Recognition of cobalt-precorrin 5A hydrolase by a minibinder

The surface that this binder covers on cobalt-precorrin 5A hydrolase, from Rhizobiaceae, consists mostly of loops, with smaller contributions from strands and helices. It mixes charged and nonpolar side chains with exposed backbone groups.

Target sequence: MDLDKTVSETATTRRIVAGIGCRKDTPTATILSVLAETLEQTGFPGRTPDMLATGTIKADEAGIIEAAKKLGVPLVVVEQAALEAAASRTLTVSQVSLTYAGSPSLCEASALAAAGETAVLAAPRFVRDGVTCAIAVANAETGPNKKTGKTTA

Starting minibinder, 91 residues: QFFRFDFRKLRISRRFAEDLYDLVMKLSGKGDNPAAFRRLSRLYRRAMRKGNPRQAVKVVLQWYFGDPFEEIPPDDVPQRKIIKLLKKYAR

The two are predicted to dock like this:
């Protein structure tokens, strides 16, 4: 019975956010290729993320902007304060670490911040060809769309 | 081999931040994405105005190298110039 419930409930279709970081001028095709590979390796093969996220320093990267347009999803630009608030939930060492991996994880932090306070990373960031990508899994608001149960406006 | 460093251990002066910003702007030669240049310039100037050259350098490195910026691949001339500057000013 639980198998049928999980298949039929939209509440079990969790929202996923792909956080993107990249070198300057990274082509859109490279970003989409790395995103697709990240989704495959984190258990979401063939899935389109519900949104892309990045930080303010990358808000004008044409490759990221066009990737979101081609996917038909919003691009969320996460402010520095929200990135810092999400840093403790990242899997890749935060900027306070002294190791060689101590750089801030823009893709992890932006994915988590955009997905919500209770979101979790599906895996550590994936890195290829100057692109970093992380998938955050959010709990979407549970509720059938086909009913008017939220008339509390 | 990647050039690796720990950004938190770098001693960063205002002069270093200025030299790095100028180098990155020269290397970038950006004609196709002026909005990204203006954003970098705005964030850099904001950090320098607040007396925070460490944040200014972080912004420049993130803009150029992405995430992570503490692992610089050694494979082209612009990156070697940035690495040389890091070795010269940040000890």
């Amino acid at each position: 019975m639980d198998l049928d419930k999980t298949v039929s409930e939209t509440a079990t279709t969790r929202r996923i956010v792909a956080g993107i970081g990249c070198r300057k001028d990274t082509p859109t095709a490279t970003i989409l290729s790395v995103l697709a590979e990240t989704l495959e390796q984190t258990g979401f093969p063939g899935r389109t993320p519900d949104m892309l996220a990045t930080g303010t320093i990358k808000a004008d990267e044409a490759g990221i902007i066009e990737a979101a347009k081609k996917l038909g999803v919003p691009l969320v630009v996460v402010e520095q304060a929200a990135l810092e608030a999400a840093a403790s939930r990242t899997l890749t060492v935060s900027q306070v670490s002294l190791t060689y991996a101590g750089s801030p994880s823009l893709c992890e932090a932006s994915a988590l911040a955009a997905a919500g306070e209770t979101a979790v990373l599906a895996a550590p960031r994936f890195v290829r060809d100057g692109v970093t990508c992380a998938i955050a899994v959010a709990n979407a608001e549970t509720g059938p769309n086909k009913k008017t149960g939220k008339t509390t406006a | 081999q990647f050039f690796r460093f720990d950004f938190r251990k770098l001693r960063i002066s205002r002069r270093f931040a200025e030299d790095l910003y100028d180098l990155v702007m020269k290397l970038s030669g950006k004609g196709d994405n002026p909005a990204a240049f203006r954003r970098l310039s705005r964030l850099y100037r904001r950090a320098m105005r607040k007396g925070n050259p460490r944040q200014a350098v972080k912004v420049v490195l993130q803009w150029y190298f992405g995430d992570p910026f503490e692992e610089i691949p050694p494979d082209d001339v612009p990156q070697r110039k940035i690495i040389k500057l890091l070795k010269k000013y940040a000890r």

The structures and binding outcomes described here all come from computation rather than measurement.

At the outset, the binder's second helix lies against target Ile57, Ala59 and Asp60. Its third helix meets target Lys24 and Ile57, and the following loop reaches target Ser105 to Cys107, Arg125 and Thr132. Each mutant is compared with the parent sequence, the best design so far, and its changes are kept only if it improves on that parent.

1. Leu43Phe/Arg54Glu is predicted to bind better than the starting design and becomes the parent sequence. In the binder's second helix, leucine touches only target Ile57, whereas the broader phenylalanine also covers Thr56. In the third helix, glutamate accepts a hydrogen bond from target Ser97, where arginine has no lasting partner. Binder Phe7 and Phe37 also gain contact with target Gln95 and Lys24, respectively, while binder Tyr64 loses its packing against that lysine. Either change, or both, could account for the gain.

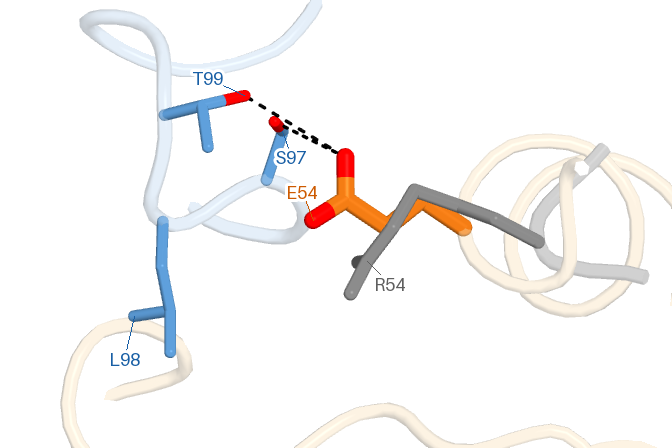
Arg54Glu, with the old side chain in gray, the new one in orange, and target Ser97, Leu98 and Thr99 in blue. Only one of the repeated predictions is pictured each time, with dashes for its possible hydrogen bonds; the text counts only contacts that most of the models share.

2. With Gly66Tyr/Asp67Gly, predicted binding is far weaker, and the mutant cannot be placed reliably on the target. In the parent loop, Gly66 forms a backbone hydrogen bond with target Cys22. Binder Asp67 pairs with target Arg125 and hydrogen-bonds to Ser105, Thr132 and the backbone of Leu106 and Cys107. Removing so well connected a carboxylate is probably costly, though tyrosine may also crowd the close approach that glycine allows.

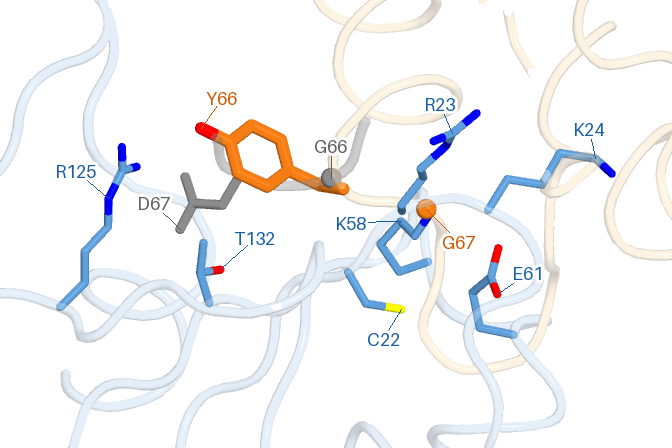
Gly66Tyr/Asp67Gly laid onto the parent's pose, near target Cys22, Arg23, Lys24, Arg125 and Thr132.

3. Asp6Leu/Phe43Leu underperforms in silico. Binder loop position 6 has no stable contact with either side chain. Restoring leucine at 43 gives up target Thr56, and the contacts recently gained by binder Phe7 and Phe37 disappear too. This reversal suggests that the aromatic ring helps seat the helix, although an indirect effect of Asp6Leu remains possible.

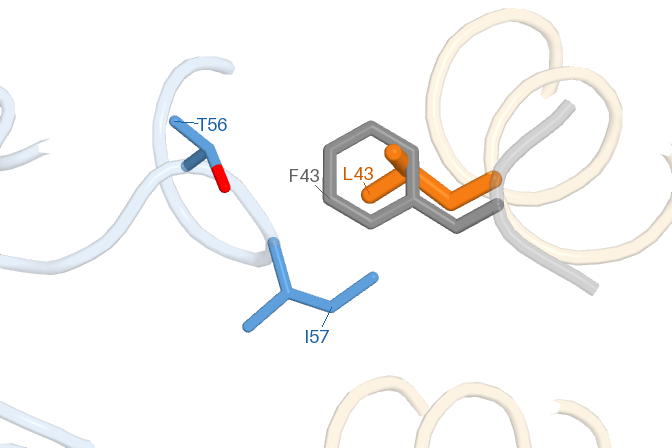
Phe43Leu beside target Thr56 and Ile57.

4. The mutant Trp63Tyr/Pro68Tyr is predicted to bind much worse. At 63, in the third helix, tyrosine keeps tryptophan's packing against target Lys24 and Ile57 and its backbone hydrogen bond to target Lys58. At loop position 68, contact moves from target Thr132 to Val127. These modest differences hardly explain so large a loss; the smaller ring at 63 or the loss of proline's rigidity may matter.

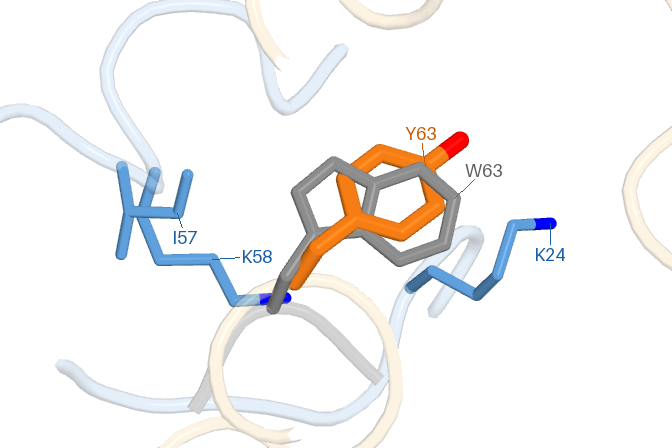
Trp63Tyr with target Lys24, Ile57 and Lys58.

5. Phe7Ser/Ala35His weakens predicted binding. The parent's Phe7, in a loop, rests against target Gln95 and Val96. Serine still touches Val96 and adds hydrogen bonds to the target backbone at Gln95 and Ser97. In the second helix, histidine meets target Asp60 as alanine does. The new hydrogen bonds may not repay the cost of stripping water from polar groups, but histidine could share the blame.

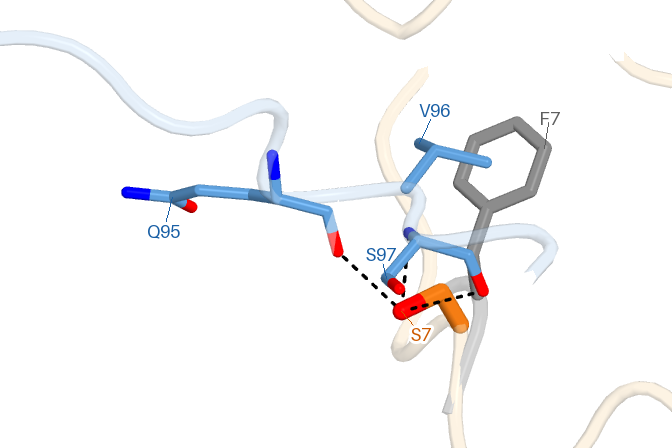
Phe7Ser next to target Gln95, Val96 and Ser97.

6. Phe7Leu/Asp76Asn is predicted to bind worse than the parent sequence. Leucine retains target Val96 but loses Gln95. At binder loop position 76, neutral asparagine gives up aspartate's salt bridge with target Arg23, and the bridge from binder Glu70 to target Arg125 also disappears. Reduced packing and poorer charge pairing are both plausible causes.

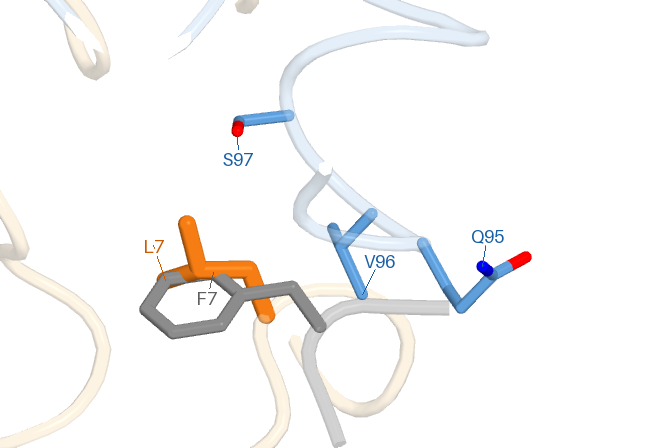
Phe7Leu alongside target Gln95, Val96 and Ser97.

7. For Lys9Gln/Glu70Val, predicted binding is weaker. Neither residue at binder loop position 9 holds on to the target. Glu70, also in a loop, lies against target Ser94 and forms a salt bridge with Arg125, which the short, uncharged valine only grazes. Binder Phe7 also loses target Gln95. The likely cost is that valine offers little in return for the contacts it removes.

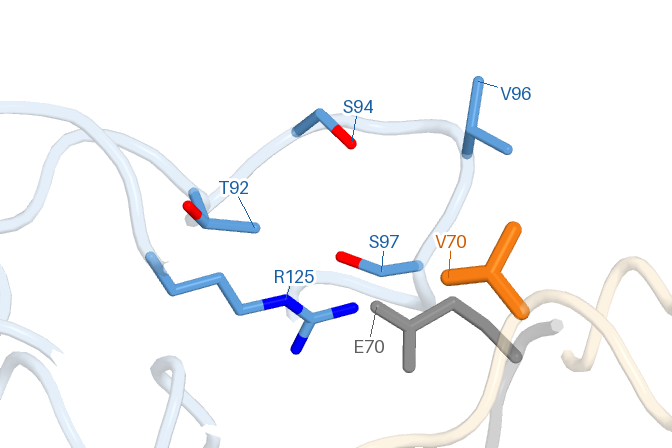
Glu70Val with target Ser94, Arg125 and nearby residues.

8. Arg8Asn/Glu70Met leaves predicted binding about the same, so the parent sequence stays. Binder loop residue 8 only brushes the target before and after. Methionine, like valine, forfeits the salt bridge with target Arg125, but its longer, flexible chain settles against target Gly130 and Thr132. New packing may therefore compensate for the charge at position 70.

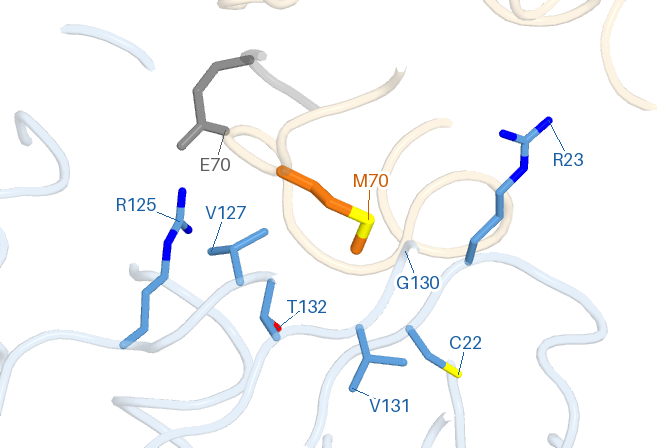
Glu70Met near target Arg125, Gly130 and Thr132, with the parent laid onto the mutant's pose.

9. Phe7His/Lys58His performs about as well as the parent in silico and is not kept. Histidine at 7 makes only glancing contact with target Gln95. At binder position 58, in the third helix, histidine replaces a loosely engaged lysine and both touches and hydrogen-bonds to target Ser103. Elsewhere, binder Phe65 gains target Arg23, while binder Asp32 approaches the like charge of target Asp25. Gains and losses may cancel.

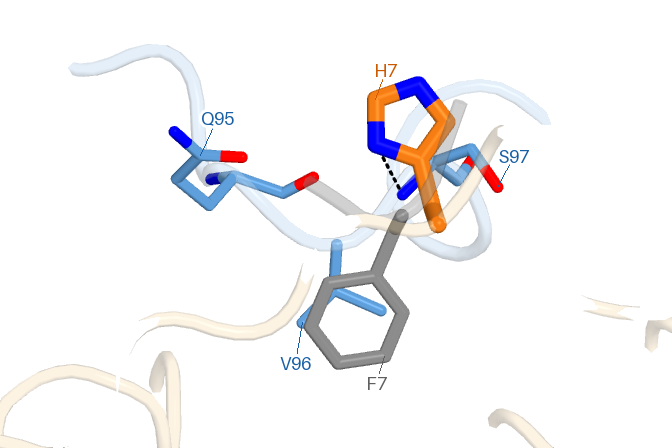
Phe7His beside target Gln95, Val96 and Ser97.

10. Asn33Lys/Arg39Thr underperforms by a wide margin in silico, with no dependable bound arrangement. In the parent, loop residue Asn33 hydrogen-bonds to the backbone of target Asp60. Arg39, on the binder's second helix, pairs with that aspartate's charge, lies against target Ile57 and hydrogen-bonds to the backbone of Thr56. Threonine lacks the reach and charge for this combination, though losing Asn33 may contribute.

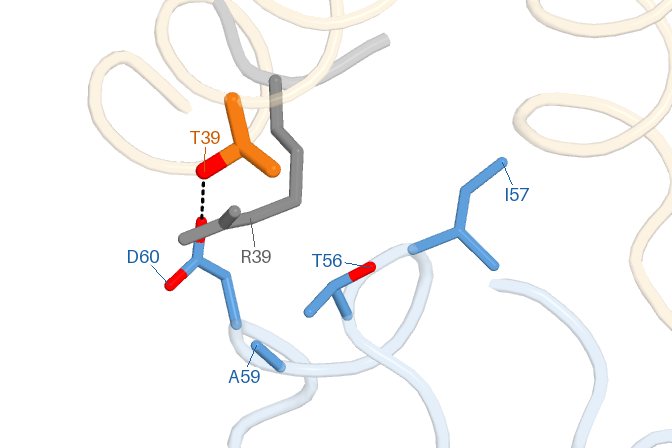
Arg39Thr with target Thr56, Ile57, Ala59 and Asp60.

11. Predicted binding is far weaker for Arg39Val/Phe43Arg, whose position on the target is uncertain. Both parent residues face target Thr56 and Ile57 from successive helical turns. Valine cannot form the salt bridge to target Asp60, and arginine at 43 puts a charge where a ring covered largely nonpolar surface. An arginine one turn along apparently cannot stand in for the original pair.

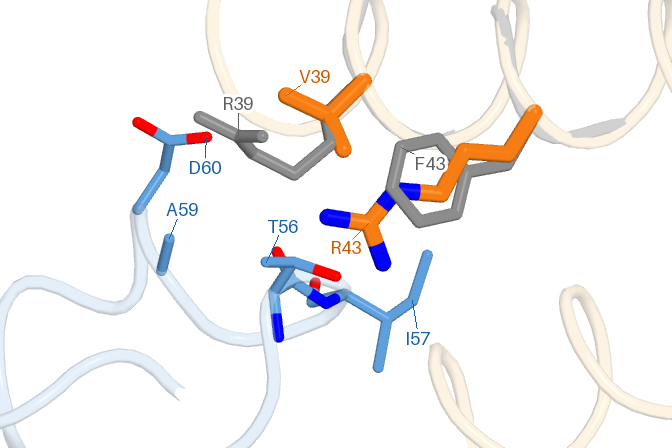
Arg39Val/Phe43Arg laid onto the parent's pose, facing target Thr56, Ile57, Ala59 and Asp60.

12. Arg39Asn/Tyr64Ser is predicted to bind much worse and yields no trustworthy complex. Asparagine is polar, but cannot reproduce arginine's ion pair with target Asp60. Tyr64, in the binder's third helix, bonds backbone to backbone with target Lys24, which serine could in principle also do. The shared outcome of threonine, valine and asparagine points to a need for Arg39, although each comes with a second change.

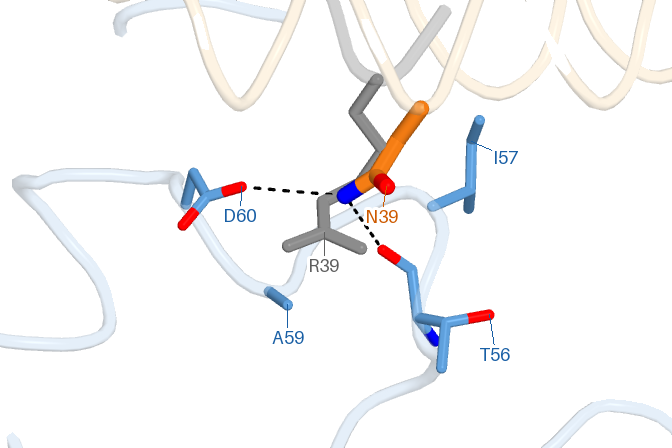
Arg39Asn near target Thr56, Ile57, Ala59 and Asp60.

13. Phe7Thr/Arg8Ile underperforms the parent sequence in silico. Neither new residue keeps a stable contact, so the binder loop loses Phe7's packing against target Gln95 and Val96, along with Arg8's faint touch on Gln95. Binder Phe5 now meets target Val96, but apparently does not make up the difference.

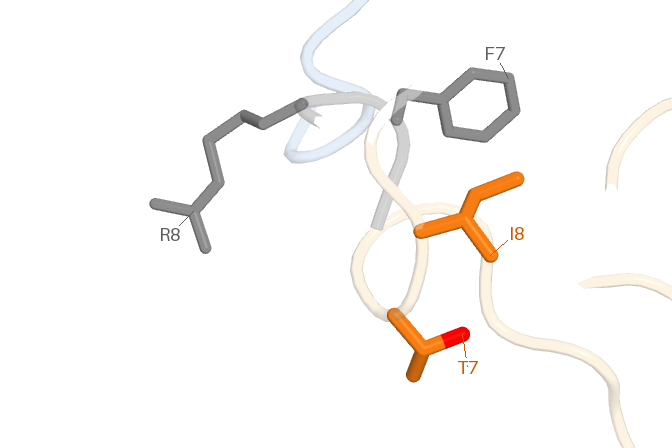
Phe7Thr/Arg8Ile, with the parent laid onto the mutant's pose and no target residue close enough to draw.

14. With Lys26Glu/Ala36Ser, predicted binding is stronger, and both changes enter the parent sequence. Position 26, in the binder's first helix, has no lasting target contact in either form, and position 36, in the second, only skims target Asp60. Binder Tyr64 regains its packing against target Lys24, but that also occurs in mutants predicted to bind worse. The contacts do not explain this improvement.

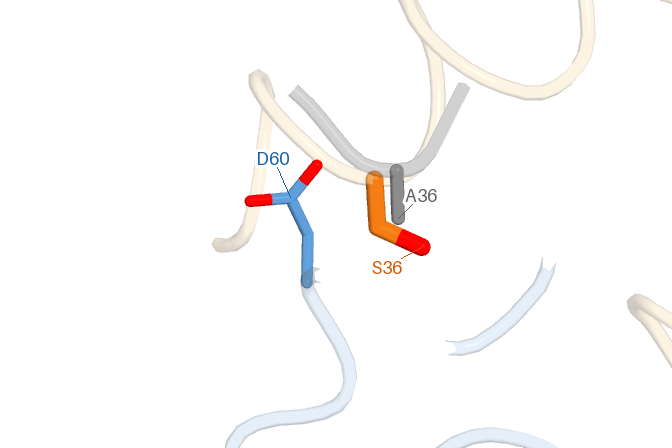
Ala36Ser beside target Asp60.

15. Glu54Gly/Asp76Thr is predicted to bind worse than the new parent. In that parent, Glu54 no longer has a steady partner, and glycine merely grazes target Tyr100. Threonine at 76 loses the salt bridge to target Arg23, as asparagine does in mutant 6. The repetition suggests that the negative charge is useful, though glycine could also loosen the binder's third helix.

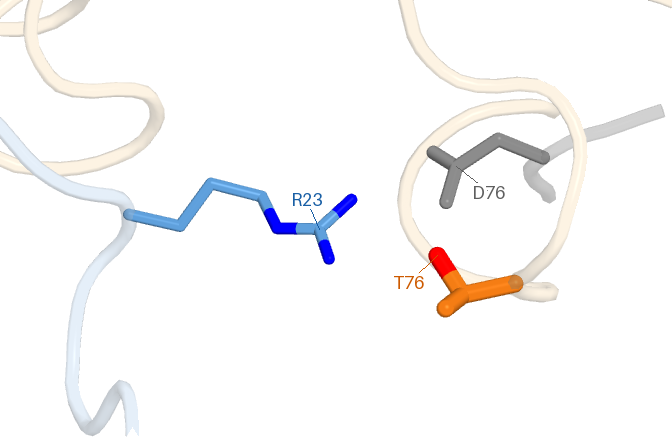
Asp76Thr with target Arg23.

16. The changes Asp6Ser/Pro68Asp weaken predicted binding. Binder position 6 remains unengaged. Aspartate at 68 trades proline's packing against target Gly130 and Thr132 for a salt bridge with Arg125 and contact with Val127. The binder shifts: its Trp63 gains a backbone hydrogen bond to target Lys24, but its Ser28 and Phe37 leave that lysine, and its Gly66 loses the bond to target Cys22. The new ion pair seems to come at the expense of the wider fit.

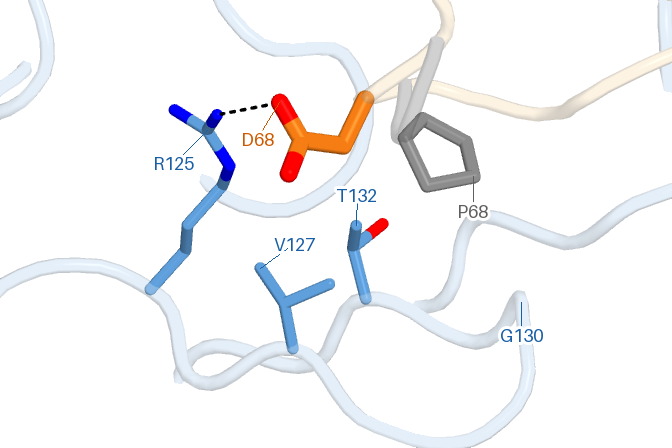
Pro68Asp among target Arg125, Val127, Gly130 and Thr132.

17. Asp6Ser/Glu71Asn underperforms in silico. Binder residue 6 again has no stable partner. Loop residue Glu71 rests against target Val127, which the shorter asparagine scarcely reaches. The binder shifts, and its Pro68 loses target Thr132. Glu71 may help position this loop, but every mutant lacking Asp6 also fares worse, so an indirect role for that aspartate cannot be excluded.

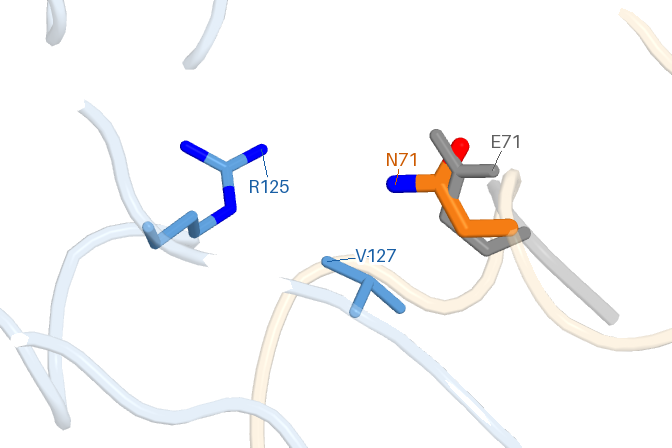
Glu71Asn near target Arg125 and Val127.

The best design overall is mutant 14, which carries Lys26Glu/Ala36Ser/Leu43Phe/Arg54Glu. It is predicted to bind far better than the starting design, and its interface is modelled with confidence.

Final sequence: QFFRFDFRKLRISRRFAEDLYDLVMELSGKGDNPASFRRLSRFYRRAMRKGNPEQAVKVVLQWYFGDPFEEIPPDDVPQRKIIKLLKKYAR

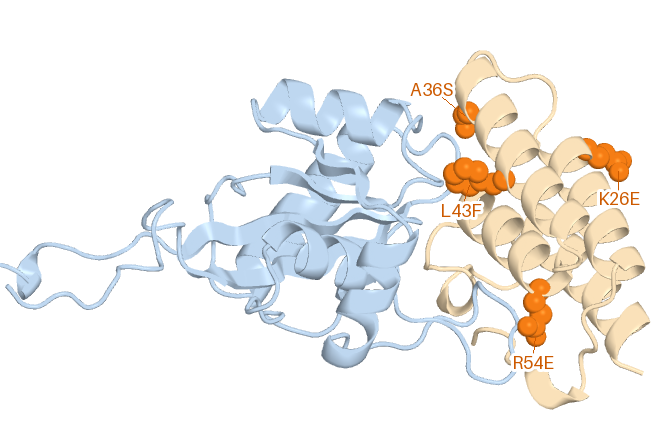
The final complex, with the target in pale blue, the binder in pale orange, and the side chains of Lys26Glu/Ala36Ser/Leu43Phe/Arg54Glu as orange spheres.

Because the changes come in pairs, the preferences of single positions are inferences. Against the target loop from Thr56 to Asp60, the predictions favor a long, positive arginine at binder position 39 and an aromatic phenylalanine at 43, supported by Asn33 and Trp63. Along target Cys22 to Lys24, they favor keeping the backbone hydrogen bonds of binder Tyr64 and Gly66, with an acidic residue at 76 to meet target Arg23.

Around target Arg125 and Thr132, the predictions favor the binder's hydrogen-bonded Asp67, a rigid Pro68 and Glu71. Position 70 appears to accept either a salt-bridging glutamate or a methionine that finds other packing. The target loop from Gln95 to Leu98 suits phenylalanine at binder position 7, and in the final model binder Leu10, Phe16, Val57, Leu61 and Leu86 join it around target Leu98. Binder Glu26, Ser36 and Glu54 are worth retaining, though their roles are unclear.

The predictions weigh most heavily against mutants that replace binder Arg39, Gly66 with Asp67, or Trp63 with Pro68. They also discourage removing a salt bridge without compensation, or giving up established packing for a new polar contact on the assumption that it must help.